Engineer: The target is a bacterial cupin domain-containing protein, with this sequence: MRLEPRRPSTKGPANMFTGDVWFEVIAAPQPAPSRMRVNSVHFAPGARTAWHVHAVGQTVHVTEGCGLIQSRGGEVTEMRPGDTVYTPPGEWHWHGAAPDTLMTHLAMWEAPEEGAESEWGDLVTDEEYRSRT

The starting design is a 69-residue minibinder: NPYLEIVKLFNEKELEKLLAYQERVAEEAAELMSKDPKNKNKHARMYQEALDVQYAIRDELFEIRRRAQ

Predicted complex (target, then binder):
Amino acid sequence: MRLEPRRPSTKGPANMFTGDVWFEVIAAPQPAPSRMRVNSVHFAPGARTAWHVHAVGQTVHVTEGCGLIQSRGGEVTEMRPGDTVYTPPGEWHWHGAAPDTLMTHLAMWEAPEEGAESEWGDLVTDEEYRSRT
Amino acid sequence: NPYLEIVKLFNEKELEKLLAYQERVAEEAAELMSKDPKNKNKHARMYQEALDVQYAIRDELFEIRRRAQ
Repeated sequence: MRLEPRRPSTKGPANMFTGDVWFEVIAAPQPAPSRMRVNSVHFAPGARTAWHVHAVGQTVHVTEGCGLIQSRGGEVTEMRPGDTVYTPPGEWHWHGAAPDTLMTHLAMWEAPEEGAESEWGDLVTDEEYRSRT
Repeated sequence: NPYLEIVKLFNEKELEKLLAYQERVAEEAAELMSKDPKNKNKHARMYQEALDVQYAIRDELFEIRRRAQ
């Protein structure tokens, strides 16, 4: 058993996020066989990820505030504290805070055995972000 | 993660310097995602790798300092 240090809060890069986002790396891949990654991610009101995809999929679990998530071709869905959303491998999506509240979630995924772990696309436009259809 | 084993080869002062260097590497990769968008995902991978190195360094620094108490 190992007690790990508190991790620093890091400002998310402007090409991966719109608005103010900070994250802490809670867990990173250990020596084999563990490939798990966990981040705690904090979104200011209206802030969100770019469109992105994970090779092994991603699980998002909301701990605070109100979030929004959308898969390509799908509707924008609200997330509340205690909600969990799974995005399968290859499914492009974005997530972030609602317009008038912050949101915090855990992001959980895996490093793949081989190949690229994640792919990042375009920032989510204000029009896409406000879409309610 | 090979970095978790490699960092054990260094002393506290060496790890502090390497940490500062890896923080700059991450900052440069983040800037390059915007300045060189054609290669955005290459720079994103470099960014993640630098974060993984920082994680390993902080883990080892914590163990060194805890054992010294």

How does it sit on the target?

Analyst: Every structure and binding outcome here is a computed prediction, not a measurement. The binder's third helix supplies most contacts, running from target Trp120 past Phe23 and Arg37 to the target's N-terminal loop, which carries Arg2 and Arg7. The second helix lies against target Pro13, Asn15 and Met16, and the binder's N-terminus meets target Gln30.

Engineer: What does A26R/R58E do to this design?

Analyst: It is predicted to bind better and becomes the parent sequence. In helix 2, Arg26 reaches target Thr10, where alanine had no steady partner. In helix 3, Arg58 lay against target Pro8, whereas Glu58 forms a salt bridge with target Arg7, which loses a hydrogen bond to binder Tyr55. An acid plausibly suits this arginine-rich loop, but either mutation could be responsible.

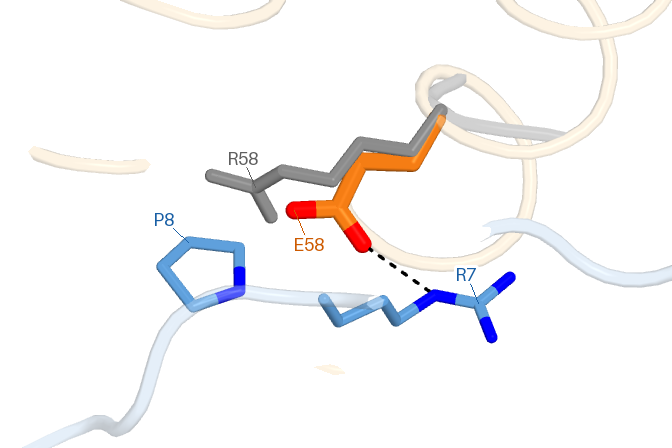
R58E is shown with target Arg7 and Pro8, with the old side chain gray, the new one orange and target residues blue. These views use one predicted model apiece and draw its polar contacts as dashes; the description keeps to bonds found in a majority of the models.

Engineer: And Y47F, in helix 3?

Analyst: The modelled interaction gets stronger, so Phe47 is carried forward. Both rings rest on target Pro13 and Phe23, so the contacts alone don't explain the gain. Perhaps this nonpolar patch prefers a ring without a hydroxyl.

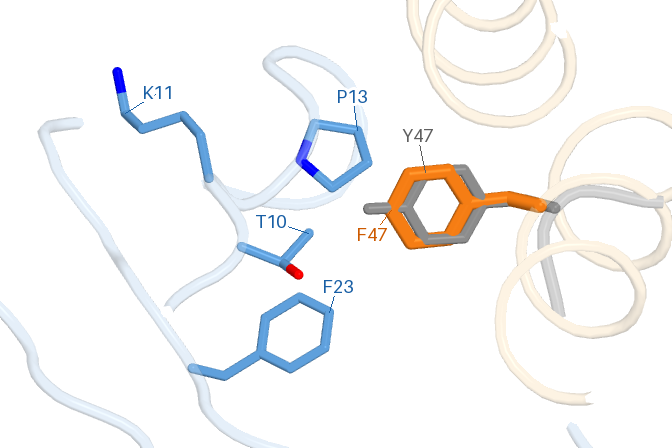
Y47F is shown with target Pro13 and Phe23.

Engineer: How does M33L fare in helix 2?

Analyst: Predicted binding is about the same, and Met33 stays. Leucine also touches target Pro13 and Met16 and keeps the backbone hydrogen bond to target Asn15, so either hydrophobic side chain seems adequate.

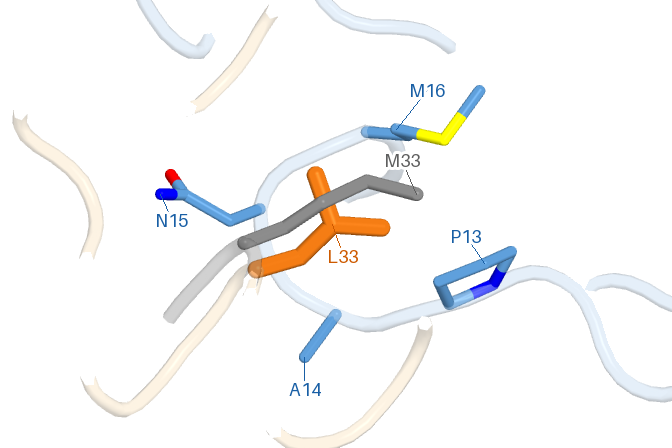
M33L appears beside target Pro13, Asn15 and Met16.

Engineer: What about N1Q/R26T?

Analyst: That design is predicted to bind far worse and is set aside. Binder Asn1 touches target Pro29 in this comparison and Arg26 touches target Thr10, but neither replacement finds a steady partner. Threonine may be too short to reach across, though the two mutations' effects can't be separated.

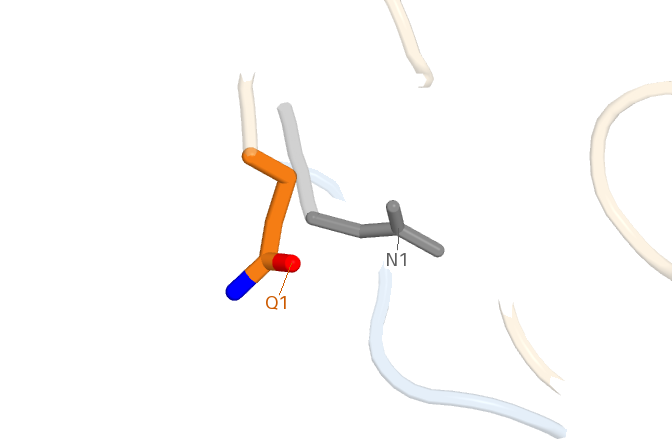
N1Q is shown with the old binder laid onto the new pose and no target residue near enough to draw.

Engineer: What happens with P37H/Y55E?

Analyst: The modelled interaction gets much weaker, and the parent sequence stands. Binder Pro37, in a loop, only grazes target Asn15, while Tyr55 hydrogen-bonds to target Glu4 and Gln30 and lies against Arg7, Val25 and Ala28. The variant can't be placed reliably, so its contacts are unknown. Losing the ring, putting an acid near target Glu4 or loosening the binder's loop could each contribute.

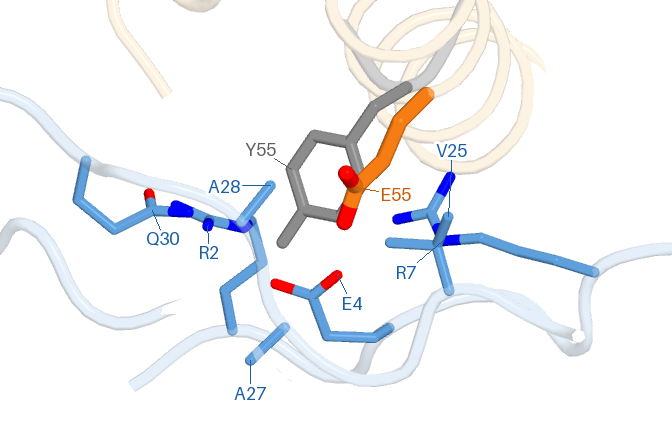
Y55E is laid onto the earlier design's pose, near target Glu4, Arg7, Val25 and Gln30.

Engineer: And D59T, further along helix 3?

Analyst: This one is predicted to bind better, and Thr59 joins the parent sequence. Asp59 formed salt bridges with target Arg2 and Arg7 but sat close to the target's acidic Glu4. Threonine touches Arg2 and hydrogen-bonds to Arg7, probably keeping both arginines engaged without the repulsion.

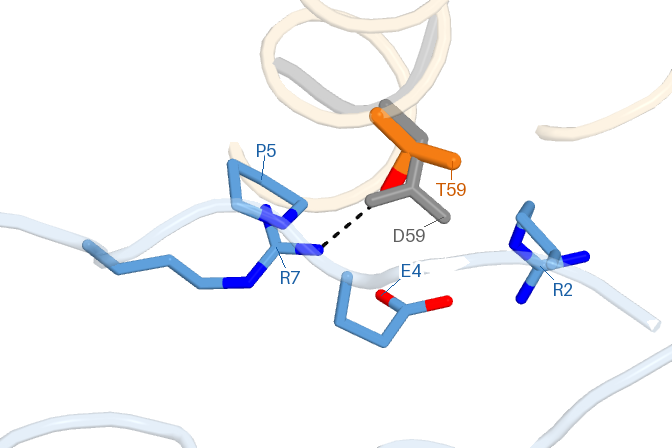
D59T is shown among target Arg2, Glu4, Pro5 and Arg7.

Engineer: What does Q48R do in the same helix?

Analyst: It makes the modelled interaction far weaker, so Gln48 stays. Glutamine rests against target Arg37. Arginine keeps that contact but brings two positive charges together, the likely cause.

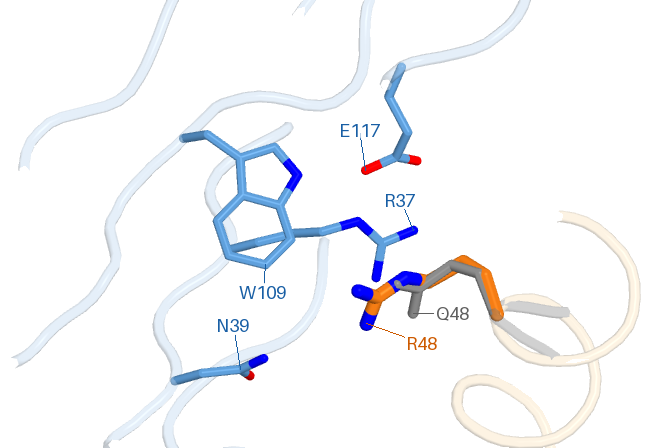
Q48R appears with target Arg37, Asn39, Trp109 and Glu117.

Engineer: How about R66L, near the binder's C-terminus?

Analyst: Predicted binding is essentially unchanged, and the mutation isn't kept. Arg66 only brushes target Leu3, and leucine has no steady contact. Binder Glu63 gains a contact with target Arg2, but this end looks peripheral.

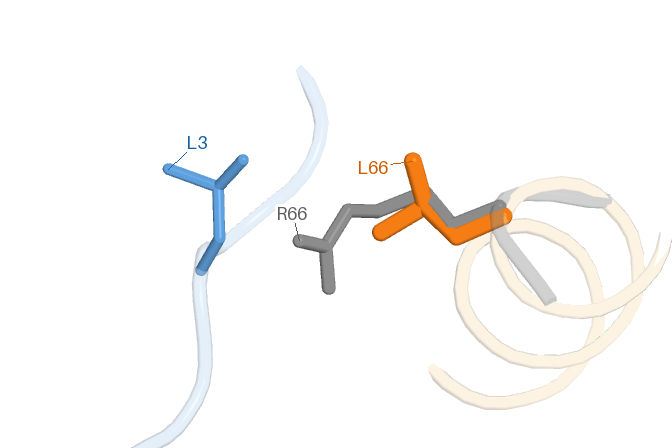
R66L is shown with target Leu3.

Engineer: And N1Y, at the other end?

Analyst: The design is predicted to bind about as well, so Asn1 remains. Tyrosine trades a backbone hydrogen bond with target Gln30 for contact with target Pro29 and a hydrogen bond to target Arg37, apparently an even exchange.

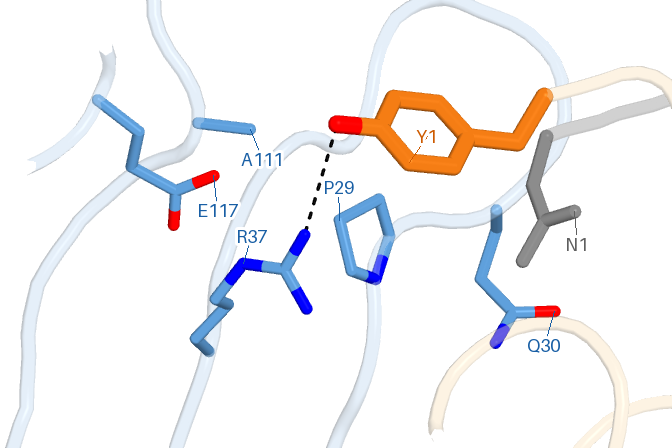
N1Y appears near target Pro29, Gln30 and Arg37.

Engineer: What comes of A30Y/K40S?

Analyst: It is predicted to bind much worse, and neither mutation is kept. Lys40, early in helix 3, hydrogen-bonds to target Asn15 and the Gly121 backbone and lies along Trp120; serine scarcely reaches Asn15. In helix 2, Ala30 touches target Pro13, and tyrosine adds target Lys11 and Gly12, yet binder Arg26 loses target Thr10 and binder Met33 loses target Met16. Lost hydrogen bonds, added bulk or both may be responsible.

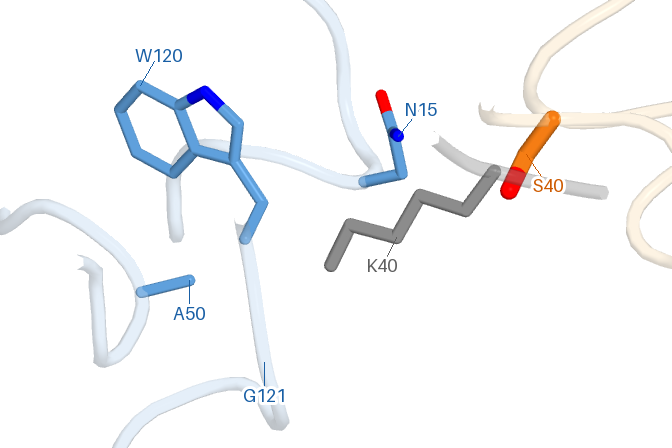
K40S is shown with target Asn15, Trp120 and Gly121.

Engineer: What about L4I/D52A?

Analyst: The modelled interaction gets weaker, leaving the parent sequence as it is. In helix 1, Ile4 keeps leucine's contact with target Gln30 and adds Pro31. In helix 3, Ala52 gives up aspartate's salt bridge to target Arg37, and binder Gln48 loses that arginine too. The missing charge pair is a plausible cause, though it isn't isolated.

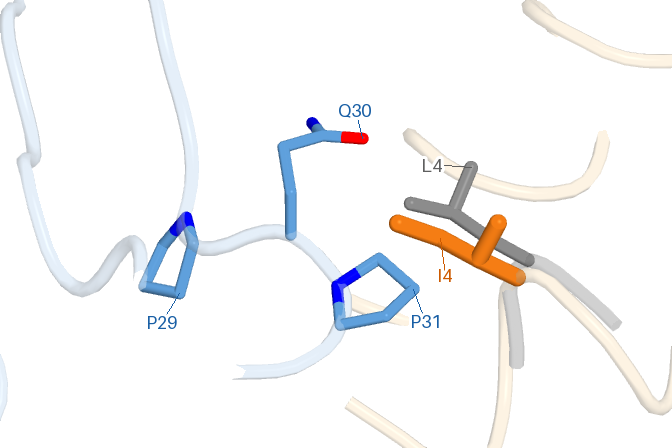
L4I appears beside target Pro29, Gln30 and Pro31.

Engineer: And L51V/F62I, both in helix 3?

Analyst: The pair is predicted to bind worse and is dropped. Leu51 sits against target Phe23, whereas valine only skims Phe23 and Val25. Phe62 covers target Leu3, Glu4 and Pro5, whereas isoleucine retains just Pro5. Both smaller side chains probably bury less surface.

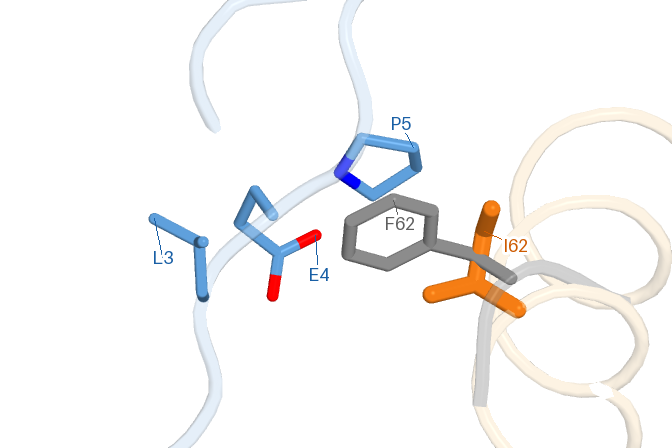
F62I is shown with target Leu3, Glu4 and Pro5.

Engineer: How does A30L/E63N turn out?

Analyst: The modelled interaction becomes far weaker, so both are left behind. Position 30 still touches target Pro13, and position 63 still grazes target Arg2 and Leu3. However, binder Arg26 loses target Thr10, and binder Lys40 loses a hydrogen bond to target Asn15. Bulk at position 30 may displace helix 2, as it might with tyrosine, but neither substitution appears alone.

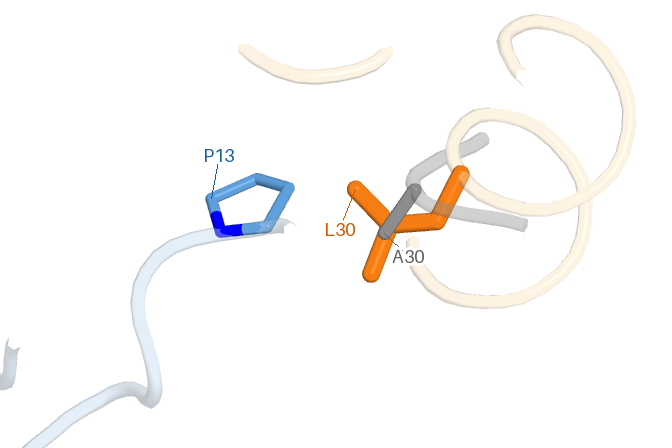
A30L appears next to target Pro13.

Engineer: What does T59W do?

Analyst: Tryptophan there is predicted to bind worse, so Thr59 stays. It still touches target Arg2 but loses the hydrogen bond to target Arg7, and binder Phe62 slips off target Glu4. A small, neutral, polar side chain seems to fit this spot.

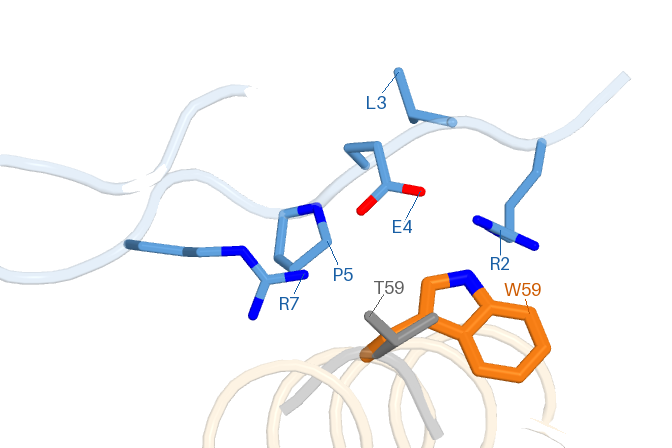
T59W is shown with target Arg2, Glu4 and Arg7.

Engineer: And F62I by itself?

Analyst: The modelled interaction weakens, and Phe62 is retained. Isoleucine again holds target Pro5 but loses Leu3 and Glu4, suggesting that this stretch needs a broad ring. Since this mutation hurts by itself, the cost of L51V remains uncertain.

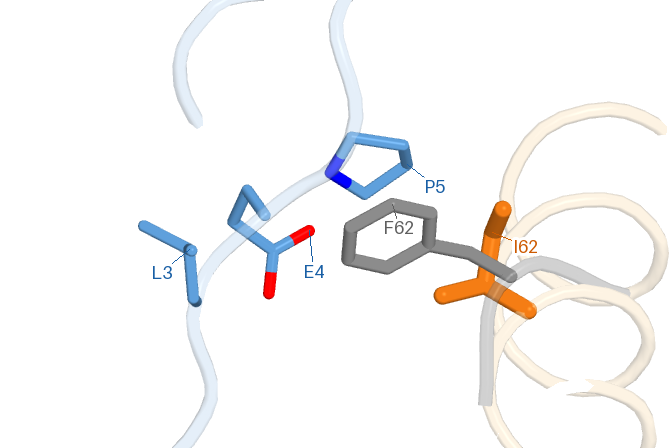
F62I appears against target Leu3, Glu4 and Pro5.

Engineer: What about F47L?

Analyst: That design is predicted to bind worse, so Phe47 stays. Leucine keeps target Pro13 but loses target Phe23. Tyrosine and phenylalanine each touch both, so an aromatic ring seems necessary to span them.

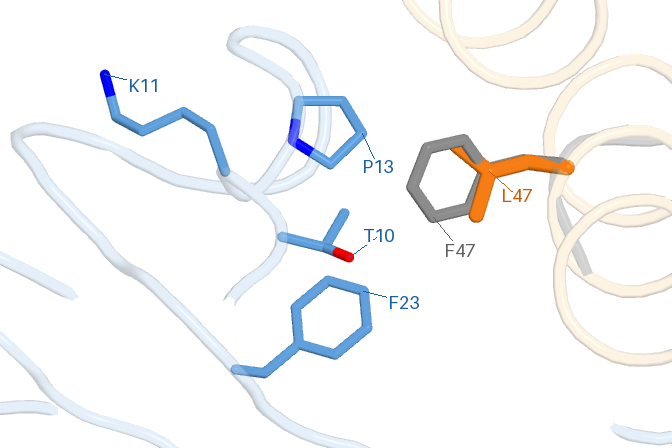
F47L is shown with target Pro13 and Phe23.

Engineer: Which design comes out best overall?

Analyst: The one carrying A26R/Y47F/R58E/D59T, which is predicted to bind far better than the start: NPYLEIVKLFNEKELEKLLAYQERVREEAAELMSKDPKNKNKHARMFQEALDVQYAIETELFEIRRRAQ

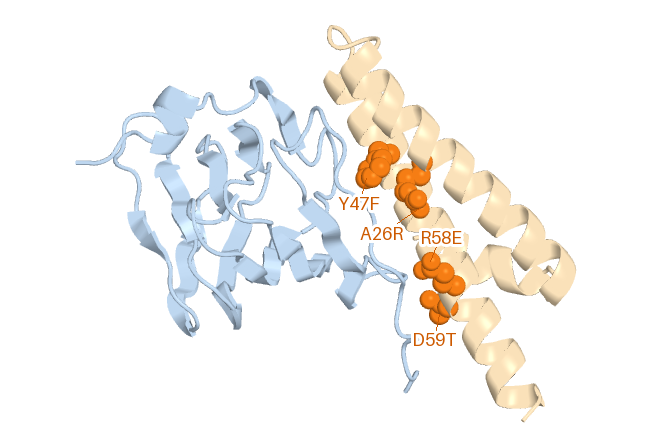
The final complex shows the target in pale blue, the binder in pale orange and the changed side chains as orange spheres.

Engineer: So what does this target want from a binder?

Analyst: The predictions favor a helix presenting aromatic rings: Phe47 across target Pro13 and Phe23, and Phe62 over target Leu3 to Pro5. They also favor a small, neutral hydrogen-bonding residue at binder position 59, among the target's mixed charges, and glutamine over arginine at position 48.

Paired mutations give less certain support to binder Tyr55 against target Arg7 and Val25, and to the acids Glu58 and Asp52 opposite target Arg7 and Arg37. The same holds for long side chains at binder positions 26 and 40, reaching target Thr10 and Asn15, and for a small one at 30. Binder positions 1, 33 and 66 each tolerate a substitution.

The predictions disfavor positive charge beside target Arg37, aliphatic replacements for the binder's two interface phenylalanines, and bulk at binder position 59 and probably 30.